Side-chain changes in an antibody Fv modelled against a LuxR-type domain

The target was an HTH luxR-type domain-containing protein from Nitrospira sp., and the binder was an antibody Fv. Nothing was measured experimentally: all structures and effects on binding were computed predictions.

Target sequence: MGSRITGRERVFRLGPQPTLTLRERLILDGLWSGKSTNQIAEQLGLSLNSIKAVRHRLLRKYQASNAAQLVRAALAHGDLTVV

Starting design: VH: QVQLQQSAAELARPGASVKMSCKASGYTFTGLLIHWVKQRPGQGLEWIGYILMFSGLTEYNQNFKDKTTLTADKSSSTAYMQLNSLTSEDSAVYYCARRELRDEQFYWGQGTLVTVSA VL: DIVLTQSPASLAVSLGQRATISCRASESVSSGGRTDLNWFQQTPGQPPKLLIYGASNLASGVPARFSGSGSGTDFSLNIHPMEEDDTAMYFCQQISHSRPTFGGGTKLEIK

Predicted complex (target, then binder):
């Protein structure tokens, strides 16, 4: 098994594509849109603790350490679109 | 509790477009999503997509991406689905349904019958 | 997408007996302490009606003779005792993923 982005060398290893719950999907989209945790909680009618728990699961699923890495991995998987 | 009222049955010719509505009444939540589902006579249920009423965010089943357009009017709590380039394969009942993110319950509207005939 | 396979496709049960309908998922629908597997009843010409949510929770107004069980990939809907009003189509649905999917349905009738 190998990973490749176009070019002559392996650039980074892309983990397996995760499957997302509805909450994970909606929170990922909120983060991509630049919304704060508070804004996401308000818009979805969920508690801050719920948002934090889902964000932690997203980080784990995408093997990311922070929001920037999370968004990068999600874009690479095609789970987000550049508009 | 939220009630879903769908628009009346549609009779259309092949090649036409129809736009149906799904009005949520009784209570409005910030996390309200409206799912759309197709059921042909005697057939199973096919998920079309959803729209998040607050922001207009959508996700589509790839099989319906070119057939359907989902929109929402937040001020009237009404979701819309437009079907384009109708064929006899589009003759079906179309349901809207909601899921509360808090309580995991899924509730259906009464359905809109679309009949496509020459 | 998670494929849901219902069995049997059709089932005839004598009045007062037990009806059991199975739903198998192509991957687990149990995650984070939640199991987002629902059961619906649909009579001809009517929208689906929620019976069971979260695999085993009885929806409001649904008689106690309906029950759901299962976890992971294997789920069942039980109806006991079977009554005439229970003649309908029954569907399972997963909402564990953002893209919900449905079982193919089971037609239940009085034998």
């Amino acid at each position: 098994m190998g990973s490749r982005i176009t070019g002559r060398e392996r650039v980074f290893r892309l983990g397996p594509q995760p499957t997302l719950t509805l909450r994970e999907r909606l929170i990922l989209d909120g983060l991509w849109s630049g919304k704060s945790t508070n804004q996401i909680a308000e818009q979805l009618g969920l508690s801050l603790n719920s948002i934090k728990a889902v964000r932690h699961r997203l980080l784990r699923k995408y093997q990311a350490s922070n929001a920037a890495q999370l968004v990068r991995a999600a874009l690479a998987h095609g789970d987000l679109t550049v508009v | 509790q939220v009630q879903l009222q769908q628009s009346a049955a549609e009779l259309a010719r092949p090649g036409a477009s129809v736009k149906m509505s799904c009005k949520a009444s009784g209570y409005t939540f910030t996390g309200l999503l409206i799912h759309w589902v197709k059921q042909r006579p005697g057939q199973g249920l096919e998920w079309i997509g959803y729209i998040l009423m607050f922001s207009g965010l959508t996700e589509y089943n790839q099989n319906f991406k070119d057939k359907t357009t989902l929109t929402a009017d937040k001020s009237s709590s009404t979701a819309y689905m437009q079907l384009n380039s109708l064929t006899s394969e589009d003759s079906a009942v179309y349901y809207c349904a909601r899921r509360e993110l808090r309580d995991e319950q899924f509730y259906w509207g009464q359905g809109t019958l679309v009949t496509v005939s020459a | 997408d998670i494929v849901l396979t219902q069995s049997p496709a059709s089932l005839a049960v004598s009045l007062g007996q037990r009806a059991t309908i199975s739903c198998r998922a192509s991957e687990s629908v149990s995650s984070g302490g939640r199991t987002d597997l629902n059961w619906f009843q649909q009579t001809p010409g009517q929208p689906p009606k929620l019976l069971i949510y979260g695999a085993s929770n009885l929806a409001s107004g649904v008689p106690a003779r309906f029950s759901g069980s299962g976890s992971g990939t294997d789920f069942s809907l039980n109806i006991h005792p079977m009554e005439e009003d229970d003649t309908a189509m029954y569907f399972c649905q997963q909402i564990s993923h953002s893209r919900p999917t449905f079982g193919g349905g089971t037609k239940l009738e009085i034998k």

The site comprised a loop at Thr19 to Thr21, a helix carrying Leu22, Arg23, Arg25, Leu26 and Asp29, and a stretch from Glu42 to Leu46 where another helix ends, together with Lys35 and Lys61. Binder residues are prefixed H: (heavy chain) or L: (light chain) and numbered sequentially along each chain; unprefixed residues belong to the target. Each variant was made from, and compared with, the running best, initially the starting design.

1. Changing H:Phe29 to Leu and H:Thr30 to His, both in CDR-H1, was favored by the calculation. Neither residue at H:29 held a lasting target contact. Threonine had hydrogen-bonded to the backbone of Glu42 and Gly45; histidine kept the Glu42 bond and also lay against that residue. H:Gly31 gained a backbone hydrogen bond with Gln43, H:Leu101 reached Leu46, and L:Arg34 no longer sat near the similarly charged Arg23, suggesting a better-seated interface. Both changes entered the running best.

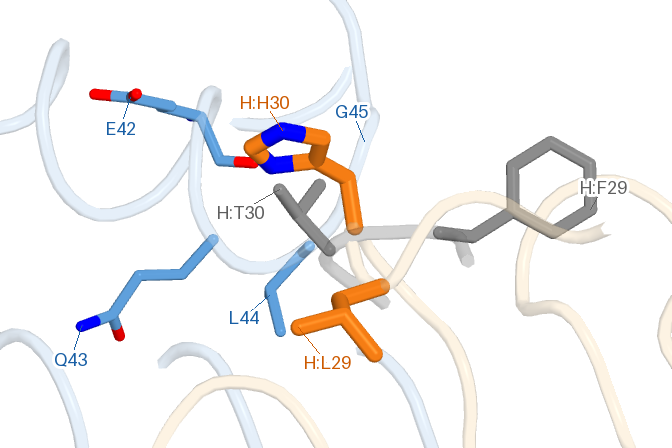
H:Thr30 to His and H:Phe29 to Leu, with old side chains in gray, new ones in orange and target residues Glu42 to Gly45 in blue. Here and below, any dashes link polar atoms that lie close in one sampled model; a bond that most other predictions lack is treated as absent in the text.

2. With H:Gly31 to Ser and H:Leu101 to Ile, the variant was expected to be a weaker binder. Serine lost glycine's backbone bond with Gln43 and only grazed Leu44. In CDR-H3, isoleucine retained Leu26, Leu44 and Leu46 but lost Leu22 and the backbone bond to Arg23. H:Arg102 gained Leu46, while H:His30, H:Leu33 and H:Leu52 shed contacts. Added bulk near the backbone may have disturbed either loop. Neither change was kept.

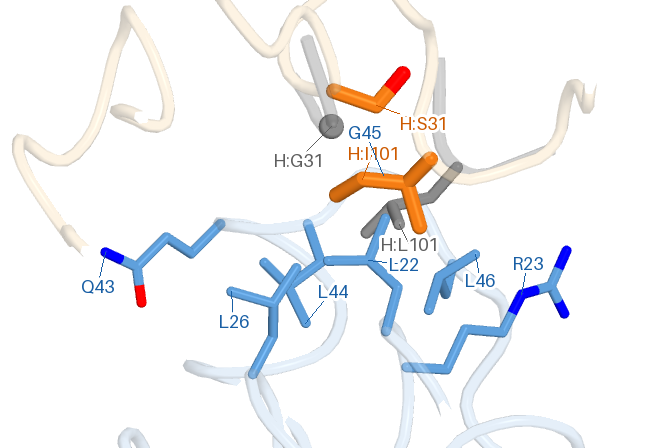
H:Leu101 to Ile and H:Gly31 to Ser, with Leu22, Arg23, Leu26 and Gln43 to Leu46.

3. The calculation strongly disfavored H:Arg99 to Lys with H:Leu101 to Tyr, and the pair was dropped. The variant could not be placed reliably on the target. H:Arg99 had rested against Leu22, and H:Leu101 against Leu22, Leu26, Leu44 and Leu46. A bulky phenol plausibly fitted this leucine cluster poorly, although lysine may have contributed.

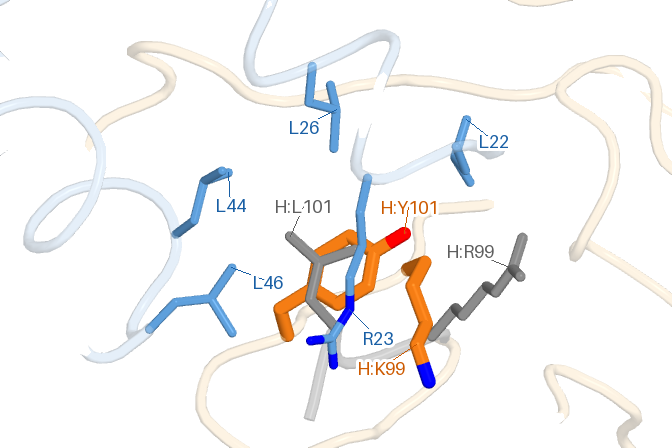
H:Leu101 to Tyr and H:Arg99 to Lys, with Leu22, Arg23, Leu26, Leu44 and Leu46.

4. H:Leu52 to Lys with L:Ser98 to Gly gave a variant expected to be a much weaker binder. No dependable complex emerged. In CDR-H2, H:Leu52 had covered Leu44; in CDR-L3, L:Ser98 had met Leu22 and Arg25 and formed a backbone bond with Leu20. A charge against leucine or a more flexible light-chain loop could have been responsible. The running best stood.

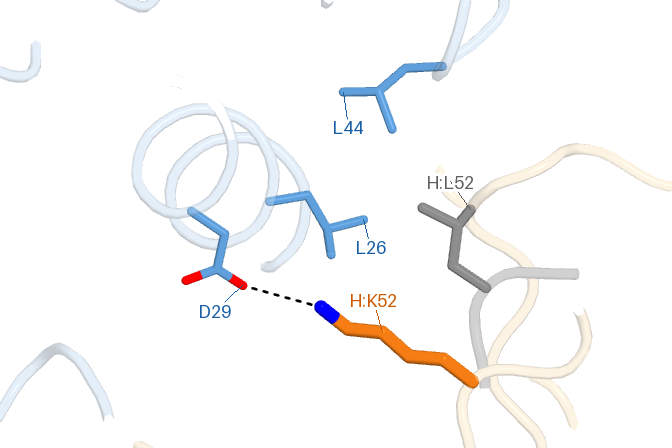
H:Leu52 to Lys, with Leu26, Asp29 and Leu44.

5. The pairing of H:Leu33 to Ile and H:Tyr50 to Gly was heavily disfavored by the calculation and set aside. Its binding orientation was uncertain. Both original residues had pressed against Leu22 and Leu26, so removing the ring and reshaping its neighbor probably left this hydrophobic surface poorly covered.

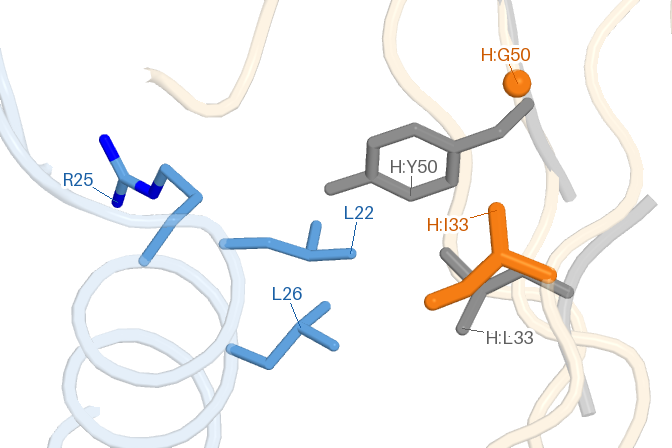
H:Leu33 to Ile and H:Tyr50 to Gly, laid onto the earlier pose, with Leu22, Arg25 and Leu26.

6. Changing H:Leu57 to Asn and H:Arg99 to Ser yielded an expected weaker binder. Asparagine replaced leucine's packing against Asp29 with hydrogen bonds to Asp29 and Thr81, while serine scarcely reached Leu22. The binder shifted: H:Tyr50 left Leu22 and Leu26 to hydrogen-bond with Arg25, and H:His30 lost its Glu42 bond. The new polar contacts apparently did not repay the lost hydrophobic burial, and neither change was retained.

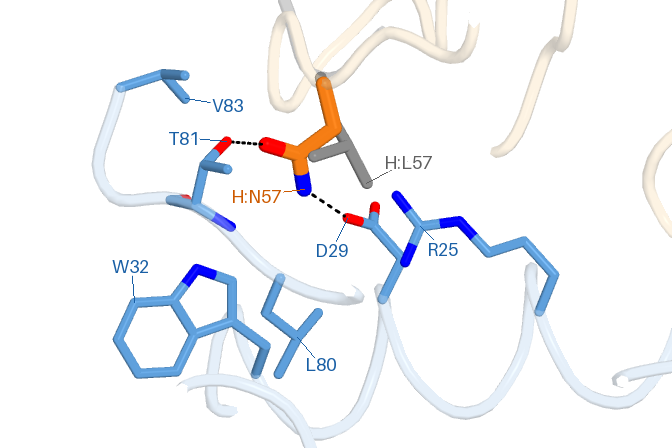
H:Leu57 to Asn, with the old binder laid onto the new pose, near Arg25, Asp29 and Thr81.

7. H:Tyr50 to Glu, combined with L:Ser96 to Leu, was strongly disfavored by the calculation. The model offered no trustworthy arrangement. L:Ser96 had only skimmed Leu20 and Thr21, so the likelier cause was a carboxylate replacing the ring against Leu22 and Leu26, where burying a charge would be costly. Both changes were discarded.

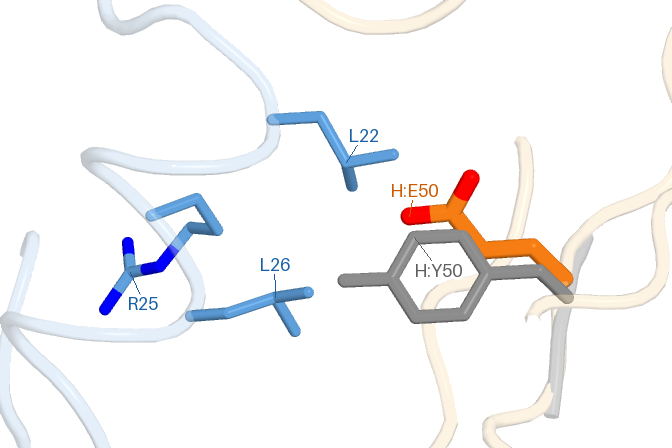
H:Tyr50 to Glu, laid onto the earlier pose, with Leu22, Arg25 and Leu26.

8. The variant carrying H:Leu33 to Asn and H:Glu104 to Asp was expected to be a far weaker binder and went no further. Its position on the target was unresolved. Asparagine put a polar amide where leucine had met Leu22 and Leu26, and aspartate shortened the side chain that had formed a salt bridge with Arg23. Either could have mattered.

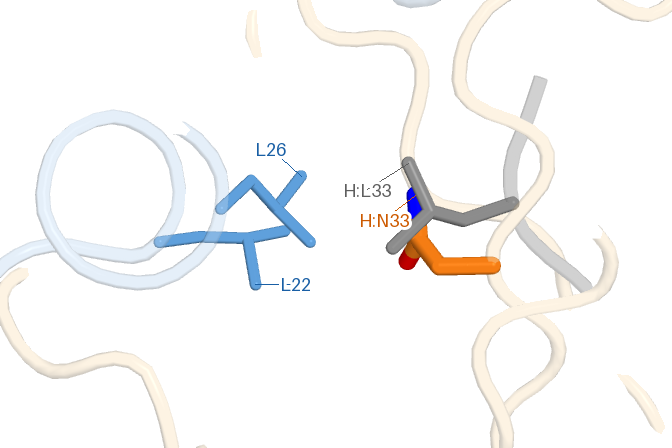
H:Leu33 to Asn, with Leu22 and Leu26.

9. For H:Tyr50 to Lys with L:Ser96 to His, the calculation was strongly unfavorable, leaving the running best unchanged. No credible binding mode was found. Glycine, glutamate and lysine at H:50 had now all accompanied this result, suggesting that Leu22 and Leu26 needed a large, uncharged partner, although each variant also carried another change.

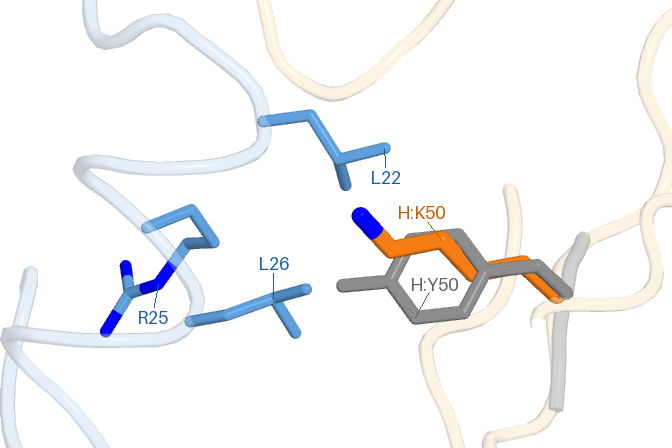
H:Tyr50 to Lys, laid onto the earlier pose, with Leu22, Arg25 and Leu26.

10. H:Glu104 to Asp and L:His97 to Leu were together disfavored by the calculation. Leucine lay against Thr19 as histidine had, but the shorter acid lost the Arg23 salt bridge in this model. L:Arg34 again approached Arg23, and H:Tyr50 lost Leu26. Poorer charge balance around Arg23 may have contributed. The pair was not adopted.

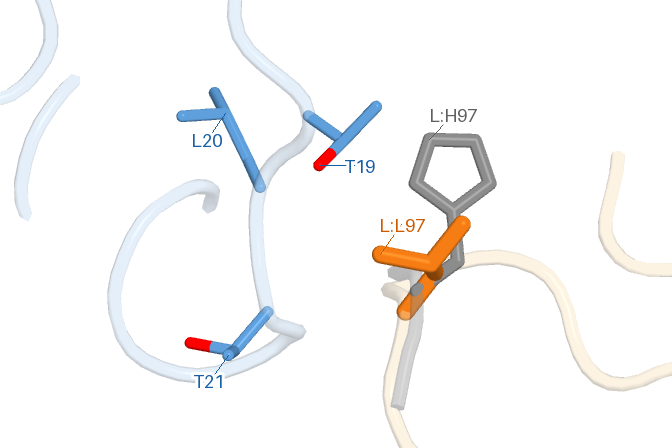
L:His97 to Leu, with Thr19, Leu20 and Thr21.

11. A stronger binder was expected from H:Phe54 to Leu with L:His97 to Ser, and this variant became the running best. Leucine preserved phenylalanine's contact with Gln43, while serine exchanged histidine's packing against Thr19 for light contact along Thr19 to Leu22. Smaller side chains may have eased the fit, but the contacts did not clearly explain the gain.

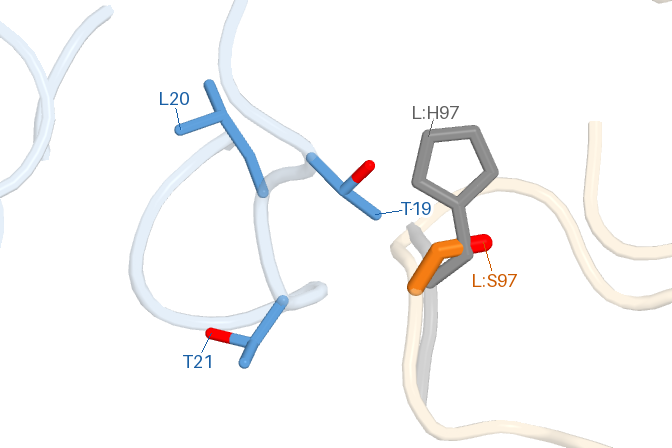
L:His97 to Ser, with Thr19, Leu20 and Thr21.

12. The calculation disfavored H:His30 to Thr with H:Gly31 to Asn. Threonine lost histidine's contact with Glu42, and asparagine merely brushed Gln43 and Leu44, without glycine's backbone bond. H:Leu33, H:Leu52 and H:Leu54 also lost packing. As with serine in variant 2, a side chain at H:31 seemed to hinder close approach to the helix end. Neither change was carried forward.

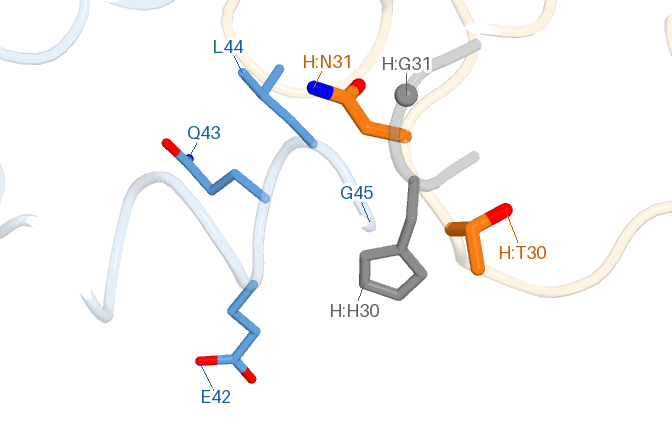
H:His30 to Thr and H:Gly31 to Asn, with Glu42 to Gly45.

13. With H:Leu57 to Thr and L:Ser97 to Asp, the design was expected to be a weaker binder, so the running best remained. Threonine still met Asp29, and aspartate settled against Thr19 in place of serine's glancing contacts. The contacts left the decline unexplained, though a partly buried charge or less nonpolar surface could have been costly.

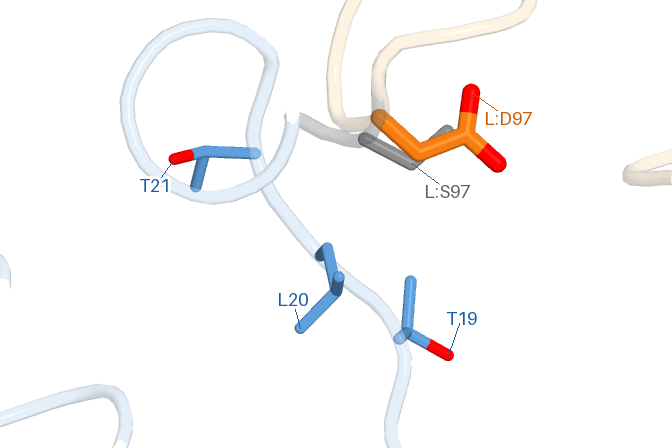
L:Ser97 to Asp, with Thr19, Leu20 and Thr21.

14. L:Ser96 to Tyr with L:Ser98 to Ala was neither favored nor disfavored by the calculation, and was not adopted. Where serine had made only faint contact, tyrosine lay against Thr19 and Thr21 and hydrogen-bonded to Lys61, without evident net benefit. Alanine preserved the backbone bond with Leu20 and the packing against Leu22 and Arg25, suggesting that the L:98 hydroxyl was dispensable.

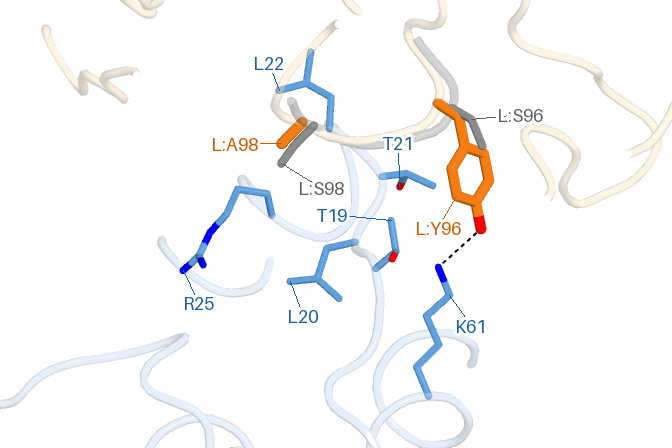
L:Ser98 to Ala and L:Ser96 to Tyr, with Thr19 to Leu22, Arg25 and Lys61.

15. Combining H:His30 to Ile with L:Ser96 to Tyr was favored by the calculation, and both changes joined the running best. Tyrosine again covered Thr19 and Thr21, this time without the Lys61 bond. Isoleucine traded histidine's packing against Glu42 for light contact along Glu42 to Gly45, and H:Leu33 lost Leu26. The ring's added surface may have helped, but given variant 14, it could not be credited alone.

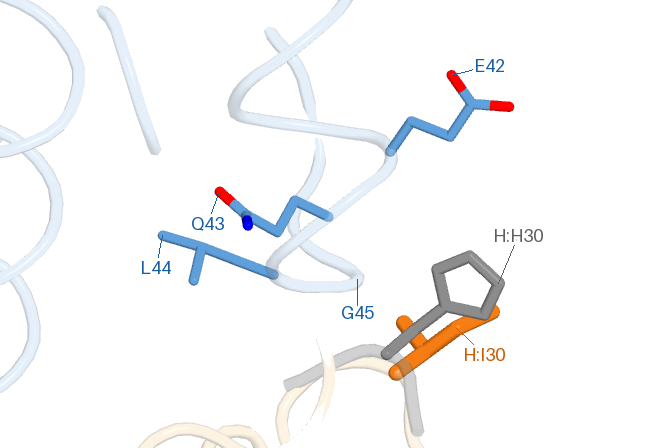
H:His30 to Ile, with Glu42 to Gly45.

16. Expected binding was essentially unchanged by H:Arg102 to Lys with L:Ser98 to Ala, and the running best was retained. Arginine had only grazed Arg23, Gly45 and Leu46, and lysine grazed Arg23 alone, consistent with a peripheral position. Alanine again reproduced serine's contacts, although H:Glu59 lost its packing against Arg25.

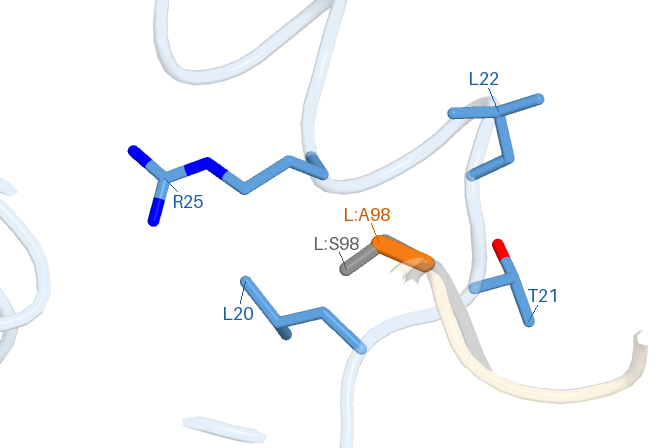
L:Ser98 to Ala, with Leu20, Thr21, Leu22 and Arg25.

17. H:Arg99 to His with H:Glu104 to Asp came out about level in the calculation and was not kept. Histidine touched Leu22 more lightly than arginine had. Aspartate maintained the Arg23 salt bridge here, so its shorter reach was not always an obstacle. L:Tyr96 gained a backbone bond with Leu22, perhaps offsetting its loss of Thr19 and the loss of the H:Glu59 contact with Arg25 and the L:Glu27 bond to Thr19.

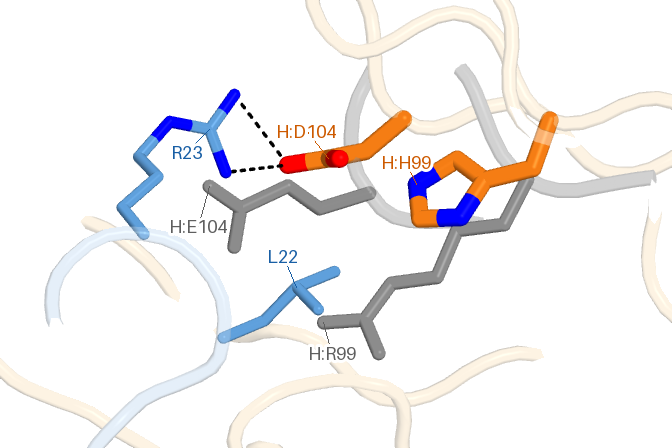
H:Glu104 to Asp and H:Arg99 to His, with Leu22 and Arg23.

18. The variant with H:Ile30 to Leu and H:Leu52 to Ile was expected to be a much weaker binder and was rejected. H:Leu30 lay against Lys35, Ile40 and Gln43 instead of skimming Glu42 to Gly45, and H:Ile52 met Arg25 instead of Leu44. The H:Gly31 backbone bond disappeared, as did the contacts of H:Tyr50 with Leu26 and H:Leu54 with Gln43. Both changes merely swapped isomers, so side-chain shape appeared to matter beyond hydrophobicity.

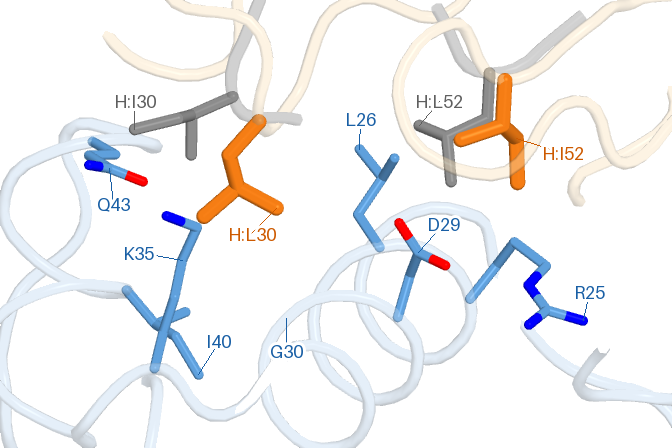
H:Ile30 to Leu and H:Leu52 to Ile, with the old binder laid onto the new pose, near Arg25, Lys35, Ile40 and Gln43.

Variant 15 was the best design overall, carrying H:Phe29 to Leu, H:Thr30 to Ile, H:Phe54 to Leu, L:Ser96 to Tyr and L:His97 to Ser. It was expected to be a much stronger binder than the starting design, although its interface was predicted with only moderate confidence.

Final design: VH: QVQLQQSAAELARPGASVKMSCKASGYTLIGLLIHWVKQRPGQGLEWIGYILMLSGLTEYNQNFKDKTTLTADKSSSTAYMQLNSLTSEDSAVYYCARRELRDEQFYWGQGTLVTVSA VL: DIVLTQSPASLAVSLGQRATISCRASESVSSGGRTDLNWFQQTPGQPPKLLIYGASNLASGVPARFSGSGSGTDFSLNIHPMEEDDTAMYFCQQIYSSRPTFGGGTKLEIK

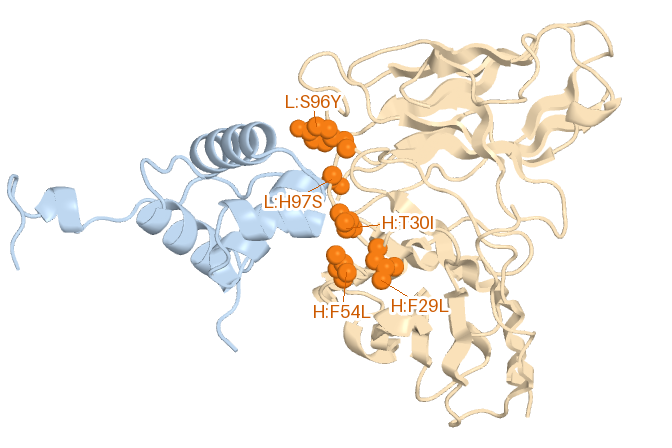
The final complex, with the target pale blue, the binder pale orange and side chains differing from the start as orange spheres.

Because changes came in pairs, preferences at single positions remained inferences. The predictions favored a hydrophobic core over Leu22, Leu26, Leu44 and Leu46, supplied by tyrosine at H:50 and leucines at H:33, H:52 and H:101. Around it, they favored glycine at H:31 for the backbone bond with Gln43, leucines at H:54 and H:57 against Gln43 and Asp29, and an acid at H:104 paired with Arg23. Along Thr19 to Leu22, serine or alanine at L:98 preserved the Leu20 backbone bond, and serine suited L:97. Tyrosine at L:96 was favored alongside isoleucine at H:30, while H:99 and H:102 tolerated some substitution. The predictions argued against charged or polar replacements in the core, removing the H:50 ring, adding a side chain at H:31, and treating isoleucine as interchangeable with leucine.